Interviewer: The target is a bacterial ferredoxin, with this sequence: MNHQATHTASRSLQACIQMCQDCHTTCLQTLSYCLTQGGEHTEKGHLTTLQDCADICQTSADFMLRESHLHQHTCQACAEICLHCAEHCSKMNDETMQRCADVCRQCAESCREMASMHH

The starting minibinder is: GLSKEQREELLPKQREHSKTYSALRRELRRVMDNGGSKAEKDRVLDAMAEARILWLRAMIAVFDSN

Folding the sequences together gives this model.
Amino acid sequence: MNHQATHTASRSLQACIQMCQDCHTTCLQTLSYCLTQGGEHTEKGHLTTLQDCADICQTSADFMLRESHLHQHTCQACAEICLHCAEHCSKMNDETMQRCADVCRQCAESCREMASMHH
Amino acid sequence: GLSKEQREELLPKQREHSKTYSALRRELRRVMDNGGSKAEKDRVLDAMAEARILWLRAMIAVFDSN
Repeated sequence: MNHQATHTASRSLQACIQMCQDCHTTCLQTLSYCLTQGGEHTEKGHLTTLQDCADICQTSADFMLRESHLHQHTCQACAEICLHCAEHCSKMNDETMQRCADVCRQCAESCREMASMHH
Repeated sequence: GLSKEQREELLPKQREHSKTYSALRRELRRVMDNGGSKAEKDRVLDAMAEARILWLRAMIAVFDSN
């Protein structure tokens, strides 16, 4: 493989790892925020959705960090779960929830691109 | 939603988890930036996994309580 192609693939992987780690952090920070708010912010389904998103983001990052040949599969799942989390967060009229949704959408796009690179 | 008592139990645990996890993430970046061995990366990843397990068990215990 030529030098340019190898360099581009490595940079894309590192960017996706960073995006997944940032999304994981954001989901956990958002969960903490929800605990301060109470009420519908602490609906068990909502808190579980945030935790599920954090978990898949970290798992996807772990696969990429270990250079697993299977990371495209976890990236596909991460993209789908991040989109679900973003939709769930967007339904709440709350600026913090909207920011979480934006980060989840960015992560979903990054993971979708990573999952499709081996087609 | 969670009761006030459930929120008061979880919130300090969540804050501690977030603080610990941020520190471990910084450690992982330091190891990667310094060309750390696979063994050192694995140790940090193991610590991160342990932290996640502790938090998840706390969350589950509260969700199962009434």

Designer: All the structures and effects discussed here come from computation rather than experiment.

Interviewer: What happens with Q14Y, Y21Q and L56Y together in the binder?

Designer: They are predicted to be deleterious. In the starting binder, Q14 hydrogen-bonds to the backbone of target L28 and rests against S32 and L35. Binder Y21 lies against target H24 and Q58, hydrogen-bonding to the latter, while binder L56 only grazes target Q51. The variant has no reliable placement on the target, so I cannot single out a cause. We keep the start as the working design.

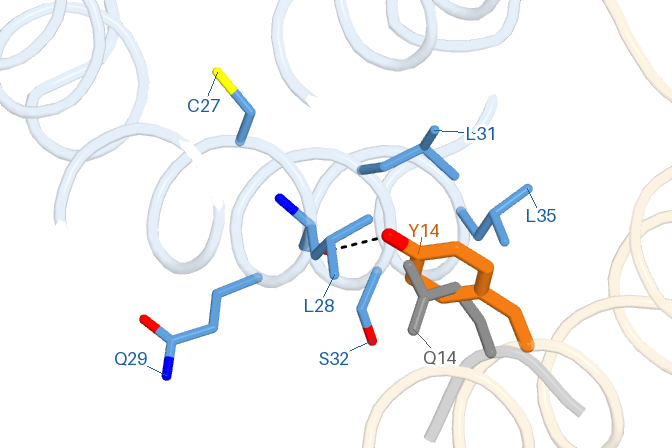
Q14Y near target L28, S32 and L35, with the old side chain in gray, the new one in orange and target residues in blue. Here and below, any dashes link polar atoms that lie close in one sampled model; only those that persist from model to model count as bonds in the text.

Interviewer: What about F63I alone?

Designer: That is predicted to be neutral. Isoleucine covers target K44 and L47 as phenylalanine does, so an aromatic ring seems unnecessary here. A backbone hydrogen bond to K44 goes, while elsewhere binder R25 gains a salt bridge with target D22, and binder K41 and L45 reach target L65. The mutation is not kept.

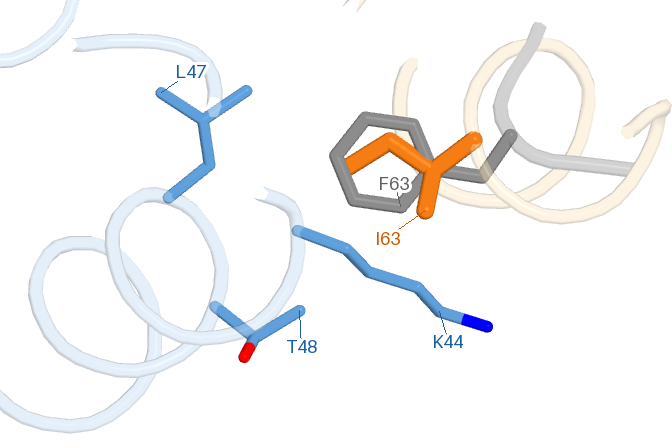
F63I beside target K44, L47 and T48.

Interviewer: And Q14Y paired with M32Q?

Designer: The prediction for this pair is deleterious. Tyrosine puts a bulky ring where glutamine fits against target L28, S32 and L35, and M32Q makes the side chain touching target L65 polar. Either could disturb the fit, but the modelled complex is too uncertain to tell. We keep neither.

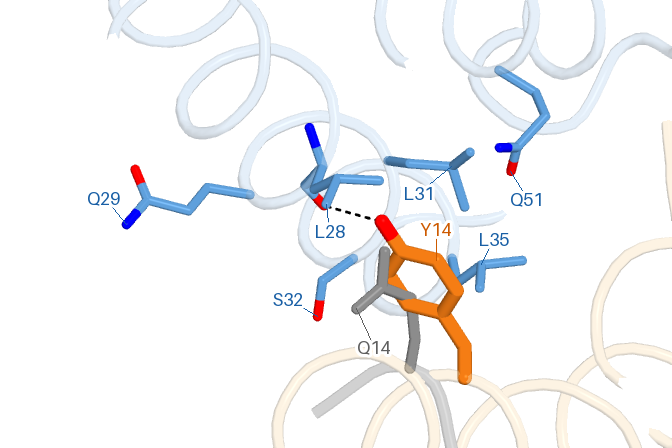
Q14Y among target L28, L31, S32 and L35.

Interviewer: How do G1S, L56Y and M59F fare?

Designer: Together they are predicted to be strongly beneficial. At binder position 59, methionine touches target L47 and Q51, whereas phenylalanine also reaches L31 and T48. A broad, nonpolar ring plausibly fills this leucine-lined patch better. Binder Y56 settles against target Q51, which leucine only brushes, and binder S1 hydrogen-bonds to the backbone of target G39, where glycine makes little contact. The credit belongs to the group, and all three enter the working design.

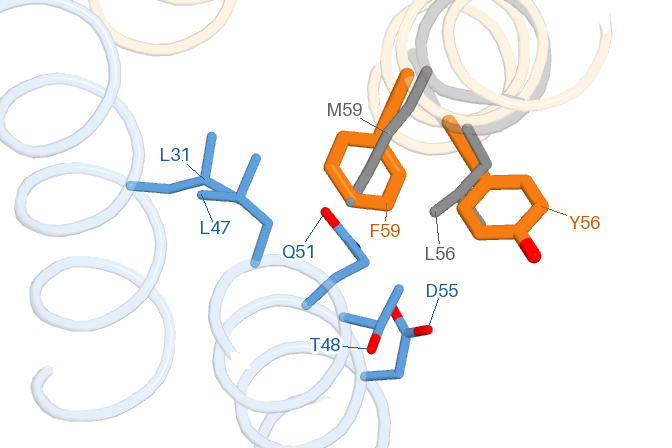
M59F and L56Y with target L31, L47, T48, Q51 and D55.

Interviewer: What does R25L do to that design?

Designer: It is predicted to be deleterious. The binder's arginine forms a salt bridge with target D22 and hydrogen-bonds to T25 and the backbone of Q21. Leucine still leans on Q21, but its hydrocarbon side chain can make none of those bonds. Binder R29 picks up target Q21 and D22, apparently without making up the loss, and binder R52 loses its salt bridge with target D62. R25 stays.

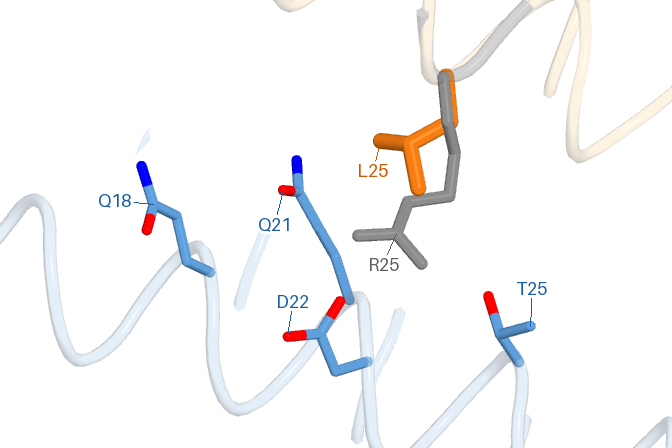
R25L facing target Q21, D22 and T25.

Interviewer: Suppose the binder takes L28R.

Designer: I would expect a strongly deleterious effect, going by the prediction. Arginine gains a salt bridge with target D62 but gives up leucine's nonpolar contact with target L65. Binder L2 also loses its backbone-to-backbone hydrogen bond with target T42, and binder R25 its bond to the backbone of target Q21. Such widespread changes suggest that the binder shifts, at a cost the new charge pair cannot repay. The leucine remains.

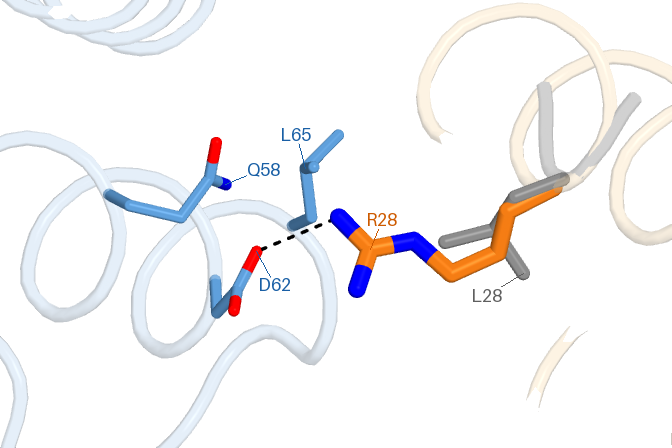
L28R near target Q58, D62 and L65, with the old binder laid onto the new pose.

Interviewer: Where do L11Y and L45S lead?

Designer: This combination is also predicted to be strongly deleterious. Binder Y11 touches the same target residues as leucine, S32, L35 and T36, so its bulk finds no new partner. Serine at binder position 45, short and polar, loses leucine's contact with target L65. The hydrogen bonds from binder K41 to the L65 backbone and between the backbones of binder L2 and target T42 also vanish. Uncovering L65 may matter, though the mutations are not separated. Both are dropped.

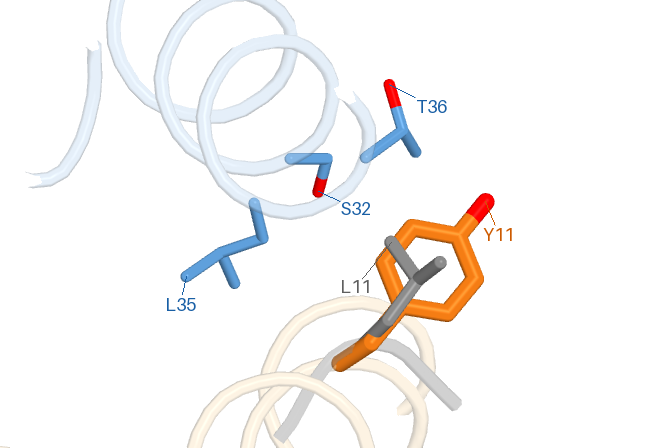
L11Y against target S32, L35 and T36.

Interviewer: What about combining Q14Y, R29D and F63I?

Designer: The predicted effect is strongly deleterious, and no dependable binding arrangement emerges. R29D replaces an arginine that hydrogen-bonds to target Q18 with a shorter, oppositely charged residue. F63I, next to target K44 and L47, is neutral alone in the starting design. Q14Y, by target L28 and S32, recurs in sets that lose their placement, which makes it suspect without proving it responsible. The working design stands.

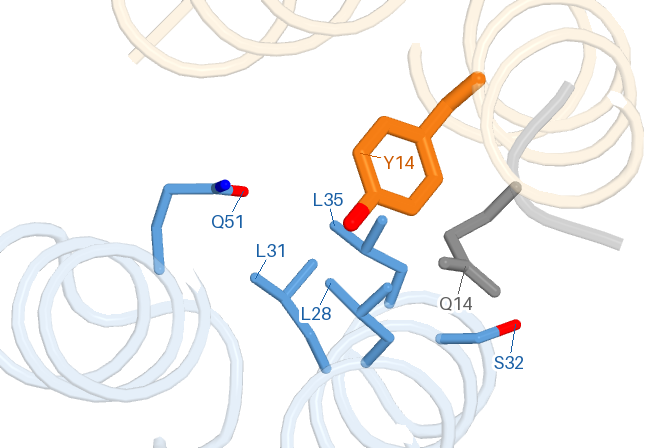
Q14Y with target L28, L31, S32 and L35.

Interviewer: What happens if R7T shortens the binder's arginine?

Designer: Essentially no change is predicted. Arginine hydrogen-bonds to the backbone of target L35 and lies along L35, G38 and T42, while threonine keeps only a contact with L35. The arginine's long reach apparently adds little overall. With nothing gained, we retain R7.

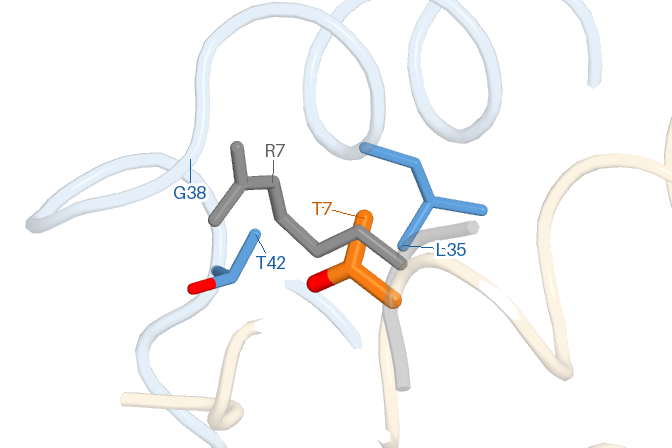
R7T near target L35, G38 and T42.

Interviewer: And R52N together with F63I?

Designer: That pair is predicted to be beneficial. Binder R52 lies against target Q58 and forms a salt bridge with D62, whereas asparagine only skims H24 and Q58. Binder I63 keeps the contacts with target K44 and L47 and restores a backbone hydrogen bond to K44. These contacts do not readily explain the gain, and the neutral result for F63I comes from a different background, so I cannot simply credit R52N. Both are carried forward.

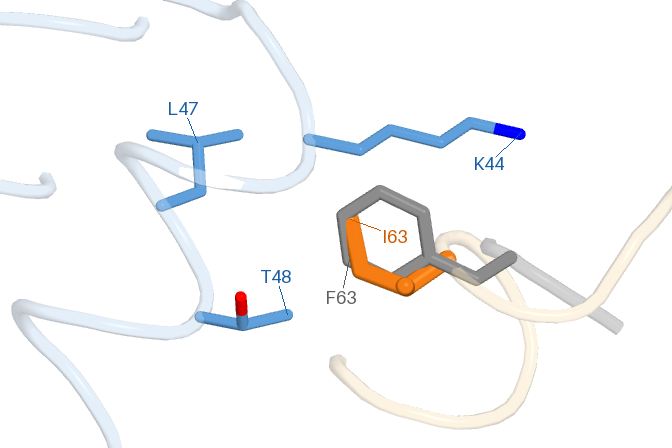
F63I alongside target K44, L47 and T48.

Interviewer: How does the binder respond to L28K, L45R and F59Y?

Designer: The set is predicted to be strongly deleterious. Both binder leucines touch target L65, and L45 also touches R66, so the mutations bring positive charge to a nonpolar contact beside a target arginine. F59Y adds a hydroxyl that may be hard to accommodate among target L31, L47, T48 and Q51. These remain guesses, since the variant cannot be placed with any certainty. None is adopted.

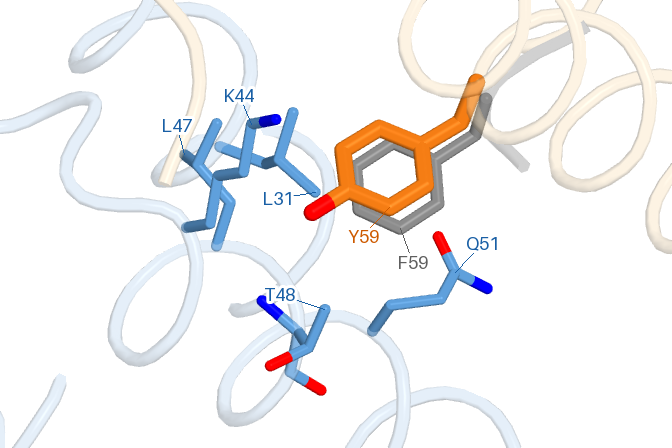
F59Y near target L31, L47, T48 and Q51, with the variant laid onto the earlier design's pose.

Interviewer: What does I60H do by itself?

Designer: It is predicted to be beneficial. The binder's isoleucine has no lasting contact with the target, and histidine just brushes target Q51, while binder Y56 loses its contact there. A more polar residue may suit the rim of the interface, but the contacts offer no clear explanation. H60 joins the working design.

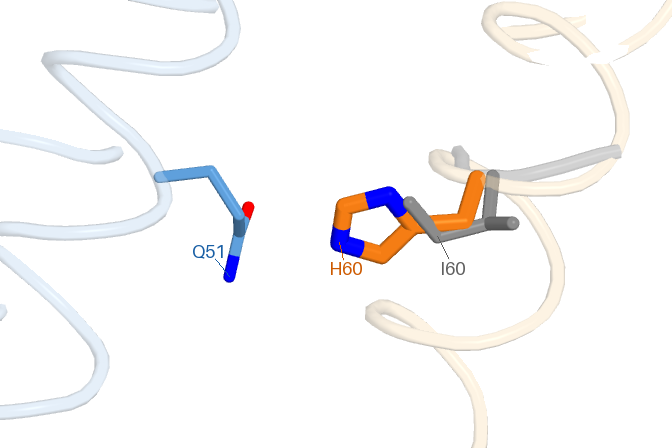
I60H beside target Q51.

Interviewer: What comes of R7M, L45R and W55N?

Designer: A strongly deleterious effect is predicted. Binder M7 touches target T42 but lacks arginine's bond to the backbone of L35. Binder N55 preserves the hydrogen bond to target Q51, yet loses the tryptophan ring's cover over target L28 and L31. Binder R45 stays against target L65 and R66 and adds a salt bridge with D62, while binder D42 and D46 lose theirs with target R66, and binder K41 its bond to L65. The lost ring and charge pairs are plausible causes, though neither is isolated. We discard the set.

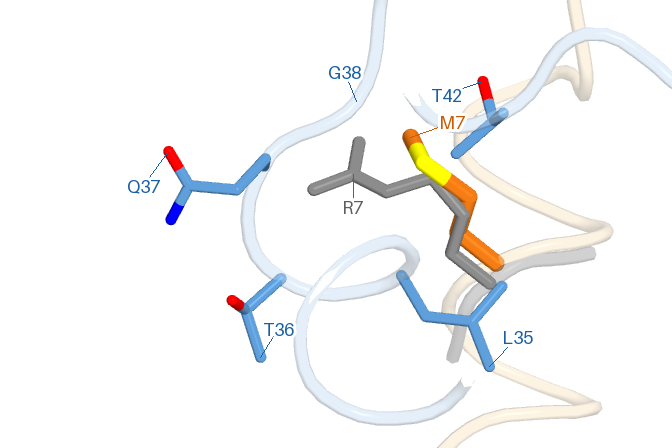
R7M near target L35, G38 and T42.

Interviewer: How about R7S with K41R?

Designer: The prediction here is neutral. Binder S7 touches target L35 but gives up arginine's hydrogen bond and its contacts with G38 and T42. Binder R41 retains lysine's bond to the backbone of target L65 and also rests against that residue. Small effects could cancel, but the result agrees with R7T in suggesting that position 7 is tolerant. The working design is unchanged.

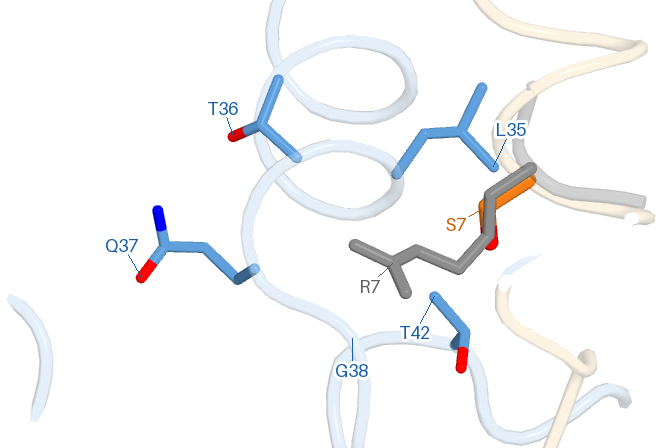
R7S with target L35, G38 and T42.

Interviewer: And an aromatic ring at position 25, through R25F?

Designer: That is predicted to be strongly deleterious. Like leucine, phenylalanine touches target Q21 but forfeits arginine's bonds to Q21, D22 and T25. Binder L28 also loses target L65, and binder W55 loses target L28, so the rigid ring may unsettle neighbouring contacts too. We keep the arginine.

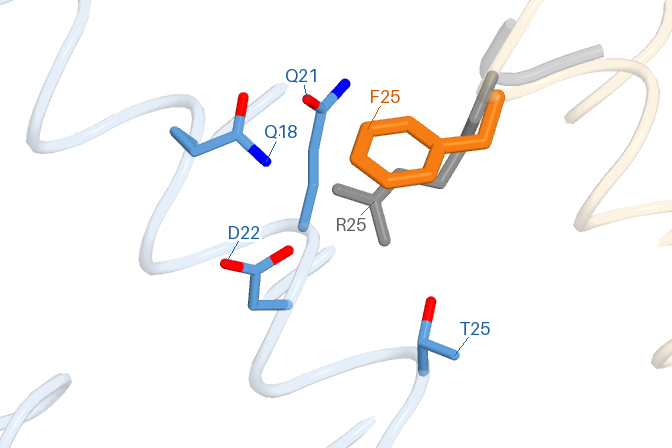
R25F facing target Q21, D22 and T25.

Interviewer: What about R25A with L45Q?

Designer: They are predicted to be deleterious. Binder A25 is too short to hold any steady contact in place of arginine's polar network. Binder Q45 still touches target L65 but no longer R66, and binder W55 slips off target L28. The result fits the other replacements of R25, although L45Q may contribute. Neither is retained.

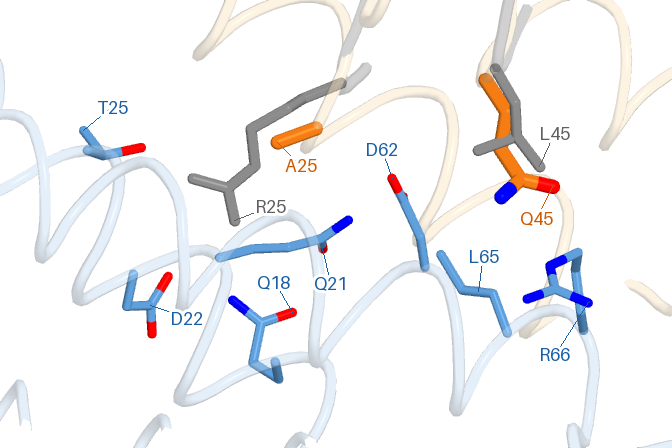
R25A and L45Q with target Q21, D22, T25, L65 and R66.

Interviewer: What is the effect of M32Q, N52R and F59Q?

Designer: Strongly deleterious, the prediction says, with no trustworthy placement of the binder. Glutamines replace the methionine against target L65 and the phenylalanine against target L31, L47, T48 and Q51, probably weakening nonpolar contact in both areas. N52R reinstates arginine where asparagine by now hydrogen-bonds to target Q58. Their separate effects are unknown, and none is kept.

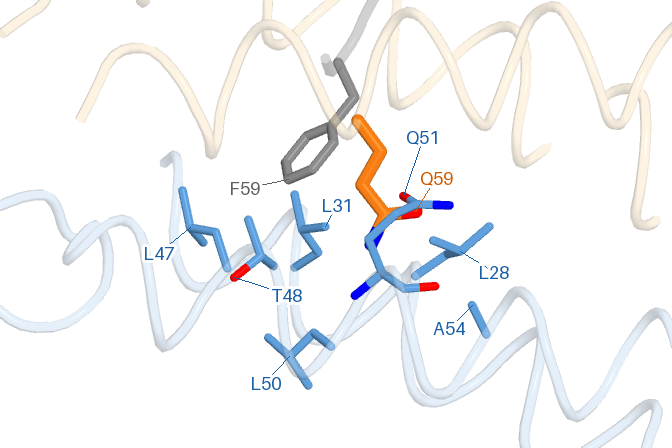
F59Q near target L31, L47, T48 and Q51, with the variant laid onto the earlier design's pose.

Interviewer: Which design comes out best overall?

Designer: The working design from the I60H step, which carries G1S, R52N, L56Y, M59F, I60H and F63I. It is predicted to be far better than the start, with a confidently modelled interface.

Its sequence is: SLSKEQREELLPKQREHSKTYSALRRELRRVMDNGGSKAEKDRVLDAMAEANILWYRAFHAVIDSN

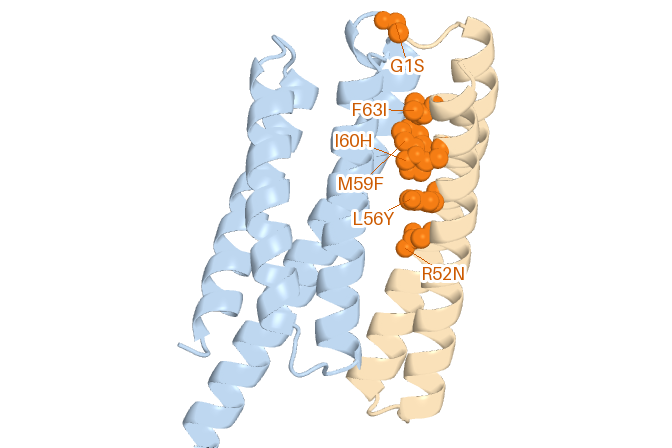
The whole final complex, with the target in pale blue, the binder in pale orange and side chains that differ from the start as orange spheres.

Interviewer: So what does this target want from a binder?

Designer: The predictions favor nonpolar cover for its leucines. Binder F59 and W55 lay large rings across target L28, L31 and L47, with W55 also hydrogen-bonding to Q51, and either isoleucine or phenylalanine at binder position 63 serves against L47. Binder L10 and L11 cover target L35, while binder L28, M32 and L45 gather around target L65. Much of this evidence comes from grouped mutations.

The clearest polar preference is arginine at binder position 25, reaching target Q21, D22 and T25. In the modelled complex, binder D42 and D46 also pair with target R66, and binder S1 and L2 bond to the backbone at target G39 and T42. The predictions favor the set containing S1, Y56 and F59, the pair N52 and I63, and histidine at 60, while position 7 tolerates small polar residues.

They argue against nonpolar replacements for R25 and, less conclusively, against tyrosine at binder position 14 or polar substitutes at 32, 45, 55 and 59. They also disfavor giving up the binder's nonpolar contact with target L65 for a salt bridge with D62.